# Side-chain swaps in a nanobody against Pcc1

The starting design was a 119-residue nanobody (VHH) modelled against a largely helical surface of the transcription factor Pcc1 from Archaeoglobales. The target sequence may represent a single domain of that protein.

Target sequence: MLFCDGEVRIKHNFAEIISRALKPDDTQWNETTFEGDEIILRVKTPKIGSMMNAFDDYFLNLKAAFSVLKSLER

Starting nanobody: QVQLVESGGGLVQAGGSLRLSCAASGSFTSILVMGWYRQAPGKQRELVAAILSNGKTTYADSVKGRFTISRDNAKNTVYLQMNSLKPGDTAVYYCNLLARAGRRLELYWGQGTQVTVSS

Predicted structure:
């Protein structure tokens, strides 16, 4: 059985709190974690379209979080 | 659906104090940021104070030492204690919330509460 297996690592000063805000929606197909200042997004799905959708959802949420958190610096 | 209700605004003399409250209600799974912004007539909305989910706070330079943000996680309520108020603090104060409802982190705003500081 073929799987699409992807990992994205994003360095960010607020990696922990962003990761914790996203983690409650983890599924058997995706996992949100952090290591130090890195957000770690893992997606493993049977189809590439499902992986694309999962990462799109992550990136929309990250865009919102990054925009607001950037406005709070300085 | 997430709703924010501000309270505690009003008219106060310079040097006085007010405490604003903002209660968040609705279906949300996580809160990342709670904050207060203000907008005076003819001016752009500006950040006043924010508190992050890890407890870290930030303040605009114009209010440091006079205003304190705090929250009650059990009630999903954020407070702004405003001391040593000045006429320049007169504005509509809005609370906001960056929170996850369903699949999206979104920024939610209250309707605002008027604070008027007279000399």
């Amino acid at each position: 059985m073929l799987f699409c297996d992807g990992e994205v690592r994003i360095k960010h000063n607020f990696a922990e709190i962003i990761s914790r805000a996203l983690k409650p929606d983890d599924t058997q197909w995706n996992e949100t974690t952090f290591e130090g200042d890195e957000i770690i997004l893992r997606v493993k799905t049977p189809k590439i379209g499902s992986m694309m959708n999962a990462f799109d959802d992550y990136f929309l949420n990250l865009k919102a979080a990054f925009s607001v958190l950037k406005s709070l610096e300085r | 659906q997430v709703q924010l209700v501000e309270s505690g605004g009003g008219l106060v003399q310079a040097g006085g104090s007010l405490r604003l409250s903002c209660a968040a209600s609705g279906s949300f799974t996580s809160i990342l940021v709670m904050g207060w912004y203000r907008q005076a007539p003819g001016k752009q909305r500006e950040l006043v104070a924010a508190i992050l989910s890890n407890g870290k706070t930030t303040y605009a330079d114009s209010v440091k030492g006079r205003f304190t943000i705090s929250r009650d996680n059990a009630k999903n309520t954020v407070y702004l204690q405003m001391n040593s108020l000045k006429p320049g603090d007169t504005a509509v104060y809005y609370c906001n919330l960056l929170a996850r409802a369903g699949r999206r982190l979104e920024l939610y705003w209250g309707q605002g509460t008027q604070v008027t500081v007279s000399s």

Residues are numbered sequentially along each chain, with no antibody numbering scheme. All structures and outcomes came from computed predictions, and none was measured.

The nanobody covered a hydrophobic patch of the target with L32 and V33 from CDR1, framework L47, A50, L52, N54 and T58 from CDR2, and L98 and L107 from CDR3. That patch comprised target F14, I17, I18, A21, A65, V68, L69 and L72. Binder S30 hydrogen-bonded to the backbone of target A21. The middle of CDR3 met a more polar area, where binder R100 formed a salt bridge with target D25, binder R103 and R104 paired with target D57, and the backbones of binder R103 and L105 hydrogen-bonded to target N61.

1. The first round tried R104Y in CDR3, which outperformed the starting design in silico. The arginine had formed a salt bridge with target D57 and rested on L60. The tyrosine hydrogen-bonded to D57 and lay against both residues, so its ring and hydroxyl may have made up for the lost charge pair. This variant became the running best.

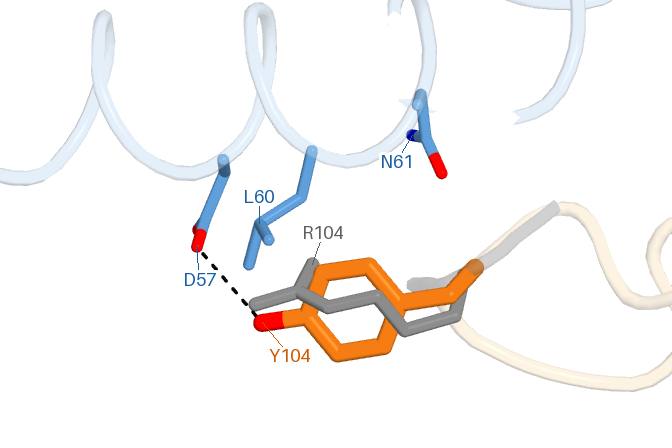
R104Y beside target D57, L60 and N61, with the old side chain in gray, the new one in orange and the target residues in blue. Dashes in these pictures mark polar contacts in a single prediction; a bond that most other predictions lack is treated as absent in the text.

2. V33I/L107A, in CDR1 and CDR3, ranked far worse than the running best. Both original side chains had touched target V68. The isoleucine moved to target L69, and the short alanine made no lasting contact. Binder Y37 gained a hydrogen bond to target S71, while binder R103 lost its backbone bond to target N61. Reduced cover of V68 was a plausible cost, though neither swap could be blamed alone. Both were dropped.

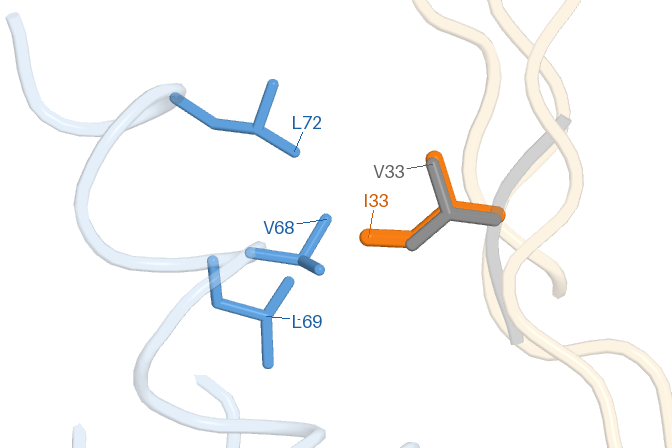
V33I with target V68, L69 and L72.

3. L107V on its own was disfavored by the calculation. Valine still reached target V68, as leucine had, but contacts shifted elsewhere. Binder L52, L98 and R100 gained packing, while S30 let go of target A21 and binder L32 left target I17. The shorter side chain may have altered how the nanobody sat, at the expense of CDR1. L107 stayed.

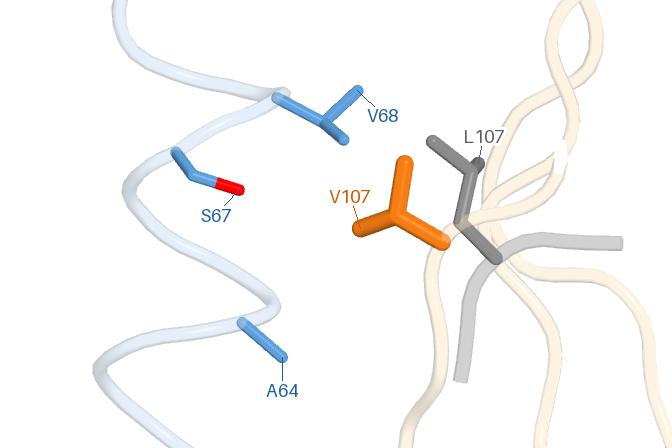
L107V with target A64, S67 and V68.

4. L32Y/L105I, in CDR1 and CDR3, was predicted to weaken binding greatly. Binder L32 had fitted among target I17, A21 and A65, whereas tyrosine touched only A21. At binder position 105, isoleucine kept the contacts with target N61 but traded L22 for A21 and A64. Despite some gains elsewhere, the hydrogen bonds from binder S30 to target A21 and from binder Y104 to target D57 disappeared. The new tyrosine may have been too bulky, but it was not tested alone. The pair was discarded.

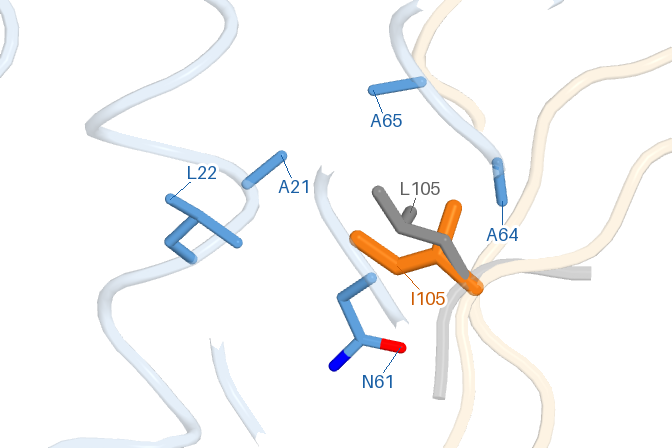
L105I with target A21, L22, N61, A64 and A65.

5. With R103W in CDR3, the design ranked about level with the running best. Tryptophan gave up the salt bridge to target D57, lay against P24 and D57 instead, and preserved the backbone hydrogen bond to N61. Packing by the broad ring apparently offset the lost charge pair. The running best kept R103.

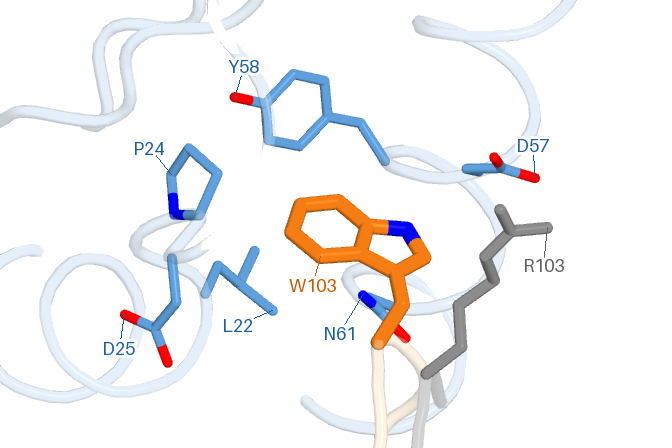
R103W with target L22, P24, D25, D57, Y58 and N61.

6. A50W in CDR2 underperformed by a wide margin in silico. Alanine had sat against target L72, and with tryptophan the nanobody could not be placed reliably, so no new contacts could be read. A likely explanation was that so large a ring did not fit where a methyl group already reached the target. The swap was set aside.

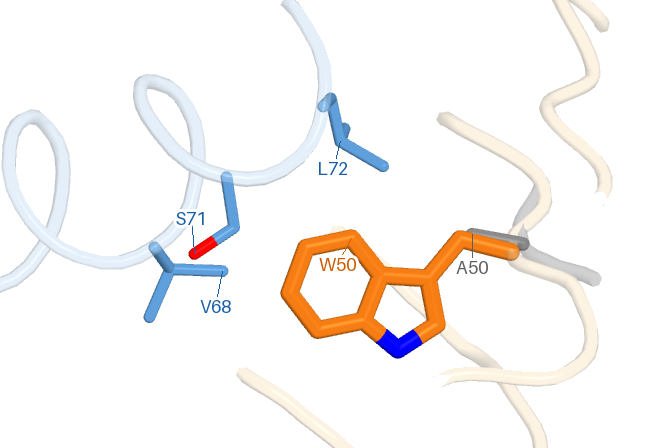
A50W with target V68, S71 and L72.

7. The CDR2 pair N54F/K56R ranked far worse. Binder N54 had leaned on target I17, and binder K56 had only grazed target F14. The variant's position on the target was uncertain, leaving no contacts to explain the loss or to separate the swaps. Neither was kept.

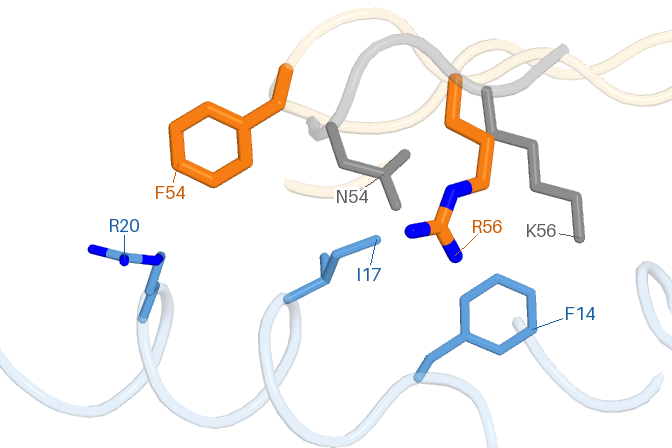
N54F/K56R with target F14, I17 and R20.

8. The CDR3 pair L98F/G102R was predicted to strengthen binding. Leucine had touched only target V68, while phenylalanine spread across A64, A65 and V68. Binder position 102 had no stable target contact before or after. Elsewhere, binder V33 picked up target L72 and binder L32 lost target A65. Alanines leave a shallow, nonpolar stretch on a helix that can suit a flat ring, which made F98 the likelier contributor, although the round did not isolate it. Both swaps entered the running best.

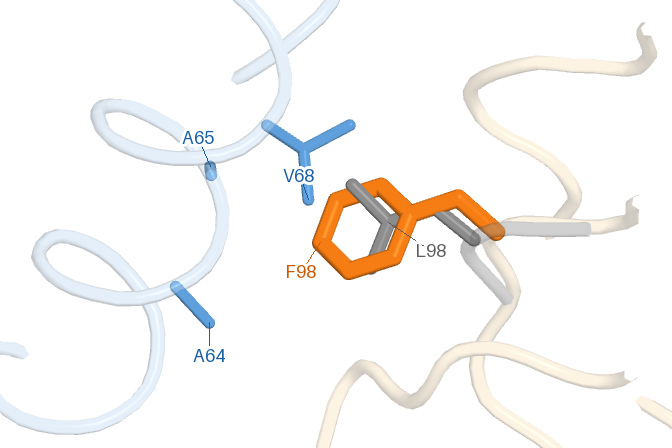
L98F with target A64, A65 and V68.

9. F98D was strongly disfavored by the calculation. Aspartate retained contact with target V68 but lost A64 and A65, and binder L32 and L105 took up contact with A65. A carboxylate against this nonpolar surface would probably shed water without finding a partner for its charge. F98 remained.

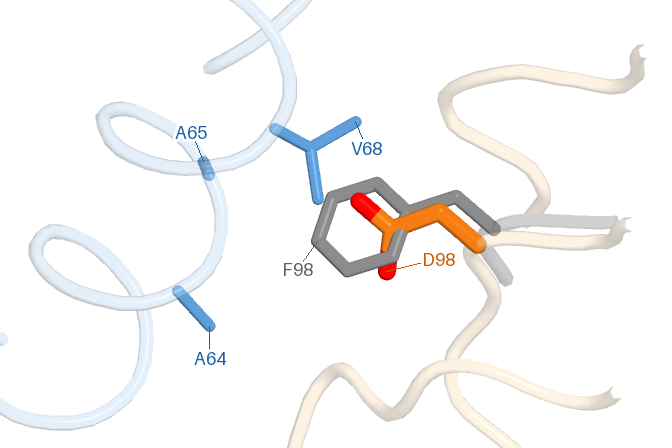
F98D with target A64, A65 and V68.

10. L105D in CDR3 fell far below the running best in the ranking. Leucine had hydrogen-bonded to target N61 through its backbone, and the variant gave no dependable binding geometry. Aspartate has the same backbone groups, so the cause presumably lay in the side chain, perhaps a charge that unsettled the loop near nonpolar target residues. L105 was retained.

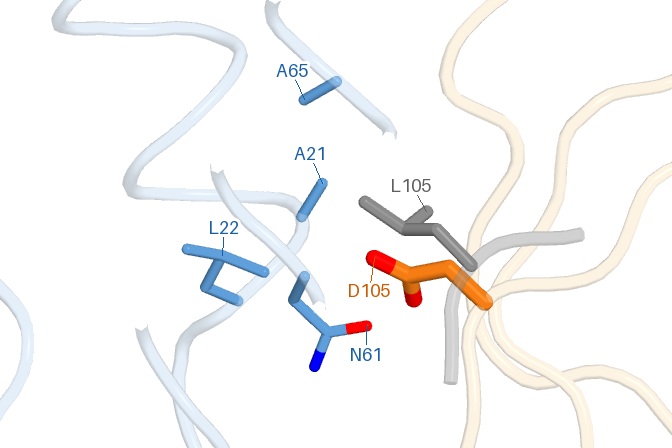
L105D, laid onto the earlier design's pose, with target A21, L22, N61 and A65.

11. F98I underperformed heavily in silico. Where phenylalanine had covered target A64, A65 and V68, the isoleucine variant could not be positioned with confidence. Hydrophobicity alone seemed insufficient here, possibly because a side chain branched near the backbone cannot lie like a flat ring. The running best was unchanged.

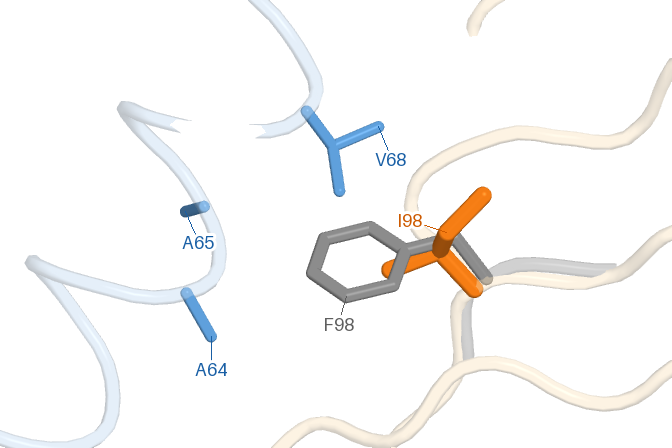
F98I with target A64, A65 and V68.

12. For R100I/R103N in CDR3, the prediction was much weaker binding. In the running best, R100 had hydrogen-bonded to the backbone of target L22, whereas isoleucine merely rested on L22 and D25. Asparagine kept the backbone bond to target N61 but lost the salt bridge to D57, and binder Y104 came away from target L60. Removing two positive charges beside the target's aspartates probably hurt, though each swap's share was unknown. Both were rejected.

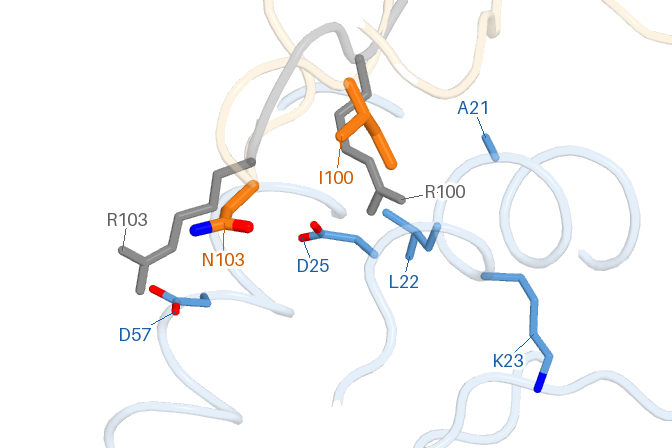
R100I/R103N with target A21, L22, K23, D25 and D57.

13. F98Y ranked far worse. Tyrosine adds only a hydroxyl to phenylalanine, yet it lost target A64 and A65 and held only V68. As with aspartate, binder L32 and L105 moved onto target A65. The site appeared to lack either the room or a polar partner for the hydroxyl, and F98 stayed.

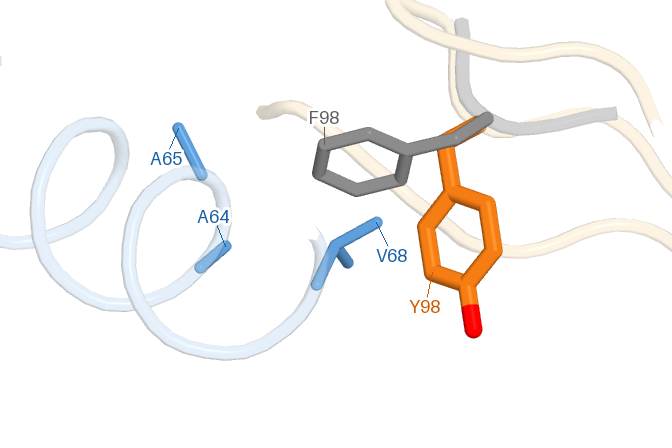
F98Y with target A64, A65 and V68.

14. L32I/A50I, in CDR1 and CDR2, underperformed the running best in silico. Binder I32 kept target I17 and A21 and added L69, while binder I50 touched target L72 as alanine had. Binder L105 gained some packing, but L47 lost target L72 and binder L52 lost target L69. The isoleucines may simply have displaced their neighbors from those leucines. Neither was carried forward.

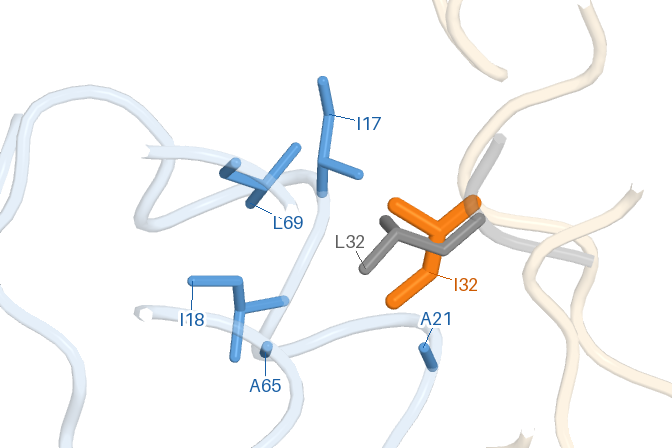
L32I with target I17, I18, A21, A65 and L69.

15. Y104R/E106G in CDR3 was favored by the calculation. Arginine restored the salt bridge to target D57 in place of tyrosine's hydrogen bond and its packing on D57 and L60. Binder position 106 made no persistent contact in either form, but binder T29 and R103 gained hydrogen bonds to target D25, the latter to its backbone. Since tyrosine had ranked above arginine in round 1, the benefit may have depended on the changed loop, with glycine adding flexibility or removing a negative charge. E106G was not tested alone. The pair joined the running best.

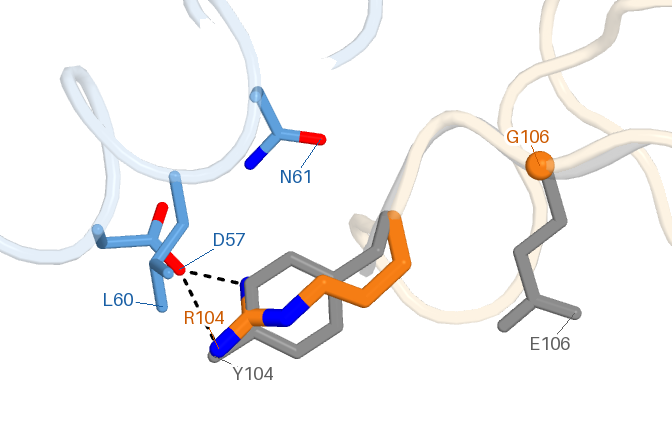
Y104R/E106G with target D57, L60 and N61.

16. S30P in CDR1 was predicted to weaken binding. Proline still touched target A21 but, having no hydrogen-bond donor, lost serine's bond to that residue's backbone. Binder T29 also lost its bond to target D25, and binder L32 shifted from target I17 to A21. New contacts, including a salt bridge from binder R103 to target D25, apparently did not compensate. S30 was kept.

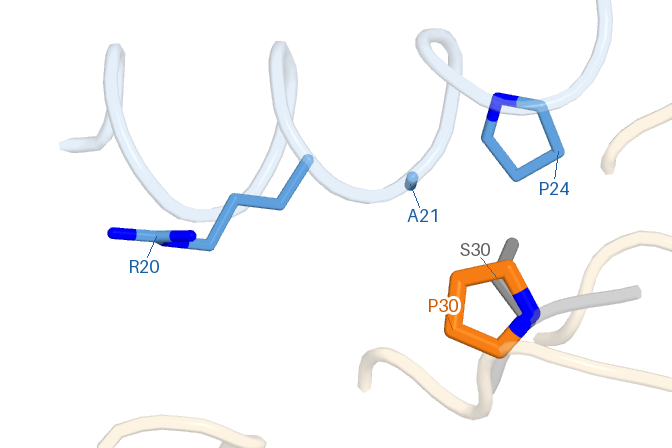
S30P with target R20, A21 and P24.

17. R100K in CDR3 ranked better than the running best. Lysine preserved arginine's salt bridge to target D25 and its packing on L22 and D25, and it added a hydrogen bond to the L22 backbone. Binder R104 gained contact with target L60 and a hydrogen bond to N61, and binder L32 regained target A21. The compact ammonium group may have served the carboxylate and the backbone together more easily. K100 was carried forward.

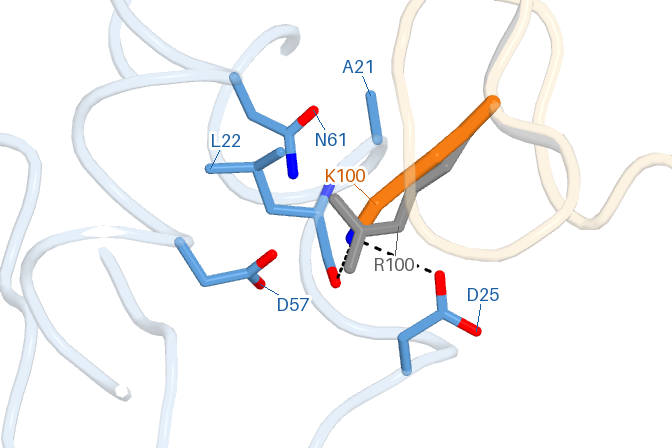
R100K with target A21, L22, D25, D57 and N61.

18. F98W/R103N was disfavored by the calculation by a large margin. Tryptophan held only target V68, losing A64 and A65 to other binder residues, and binder L107 came off V68. Asparagine retained the backbone bond to target N61 but none of arginine's contacts with D25 or D57. An oversized ring and a shorter, neutral side chain could both have contributed. The running best stood.

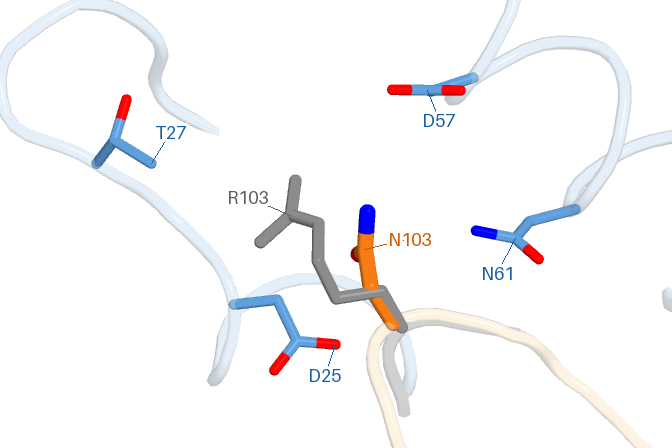
R103N with target D25, T27, D57 and N61.

19. F98W/R103H ranked worse than the running best. Tryptophan again touched only target V68, and binder L107 again lost that contact. Histidine kept the backbone bond to target N61 and still lay against D25, but lacked the hydrogen bond to D25 and the salt bridge to D57. This variant differed from the previous one only at position 103, so its milder loss pointed to histidine over asparagine, perhaps through the D25 packing. It was not adopted.

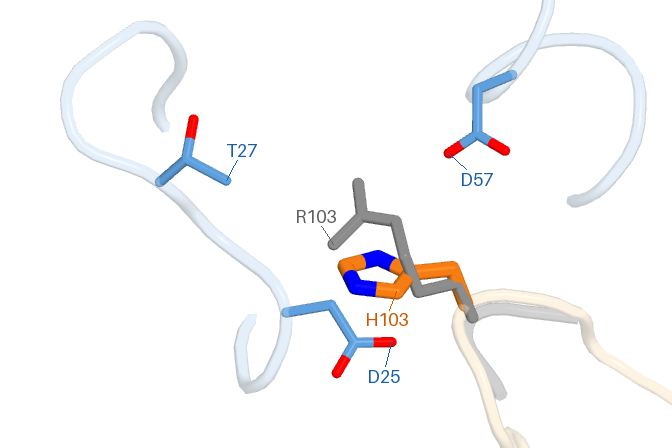
R103H with target D25, T27 and D57.

The overall best was the design from round 17, which carried L98F/R100K/G102R/E106G, with position 104 back at its original arginine. It ranked far better than the start, and its interface was predicted with confidence.

Final nanobody: QVQLVESGGGLVQAGGSLRLSCAASGSFTSILVMGWYRQAPGKQRELVAAILSNGKTTYADSVKGRFTISRDNAKNTVYLQMNSLKPGDTAVYYCNLFAKARRRLGLYWGQGTQVTVSS

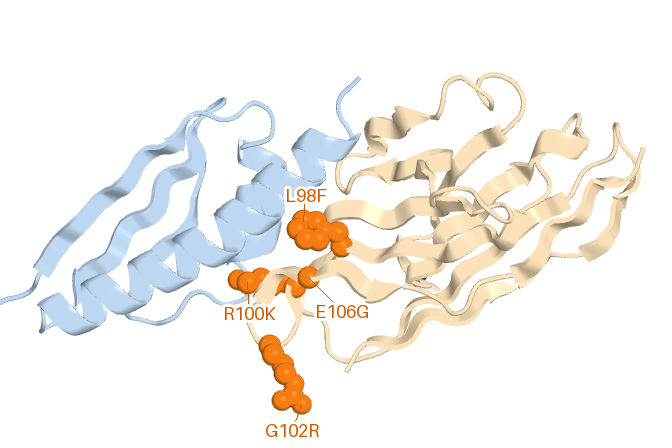
The final complex, with the target in pale blue, the binder in pale orange and the side chains that differ from the start as orange spheres.

Against this target, the predictions favored closely fitted nonpolar side chains over the helices. Binder position 98 did best as phenylalanine, spanning target A64, A65 and V68. Aspartate, isoleucine and tyrosine there each ranked far worse, and both tryptophan-containing variants lost ground. Leucine was preferred to valine at binder position 107. Binder L32, V33, L47, A50, L52 and N54 completed the cover of the hydrophobic patch, and every variant that added bulk among them was disfavored, although only A50W was tested alone.

Around target D25 and D57, the predictions favored a positively charged CDR3, with lysine at 100 and long side chains at 103 and 104. Both were arginine in the best design, though aromatic rings had also served there in earlier backgrounds. Binder R102 and G106 arrived in favored pairs without a demonstrated role of their own. The best design also held hydrogen bonds from binder T29 to target D25, from binder S30 to the backbone of target A21, and from the CDR3 backbone to target N61. The calculations argued against aspartate at binder positions 98 and 105, proline at 30, tryptophan at 50, and removing the positive charges at 100 and 103 together.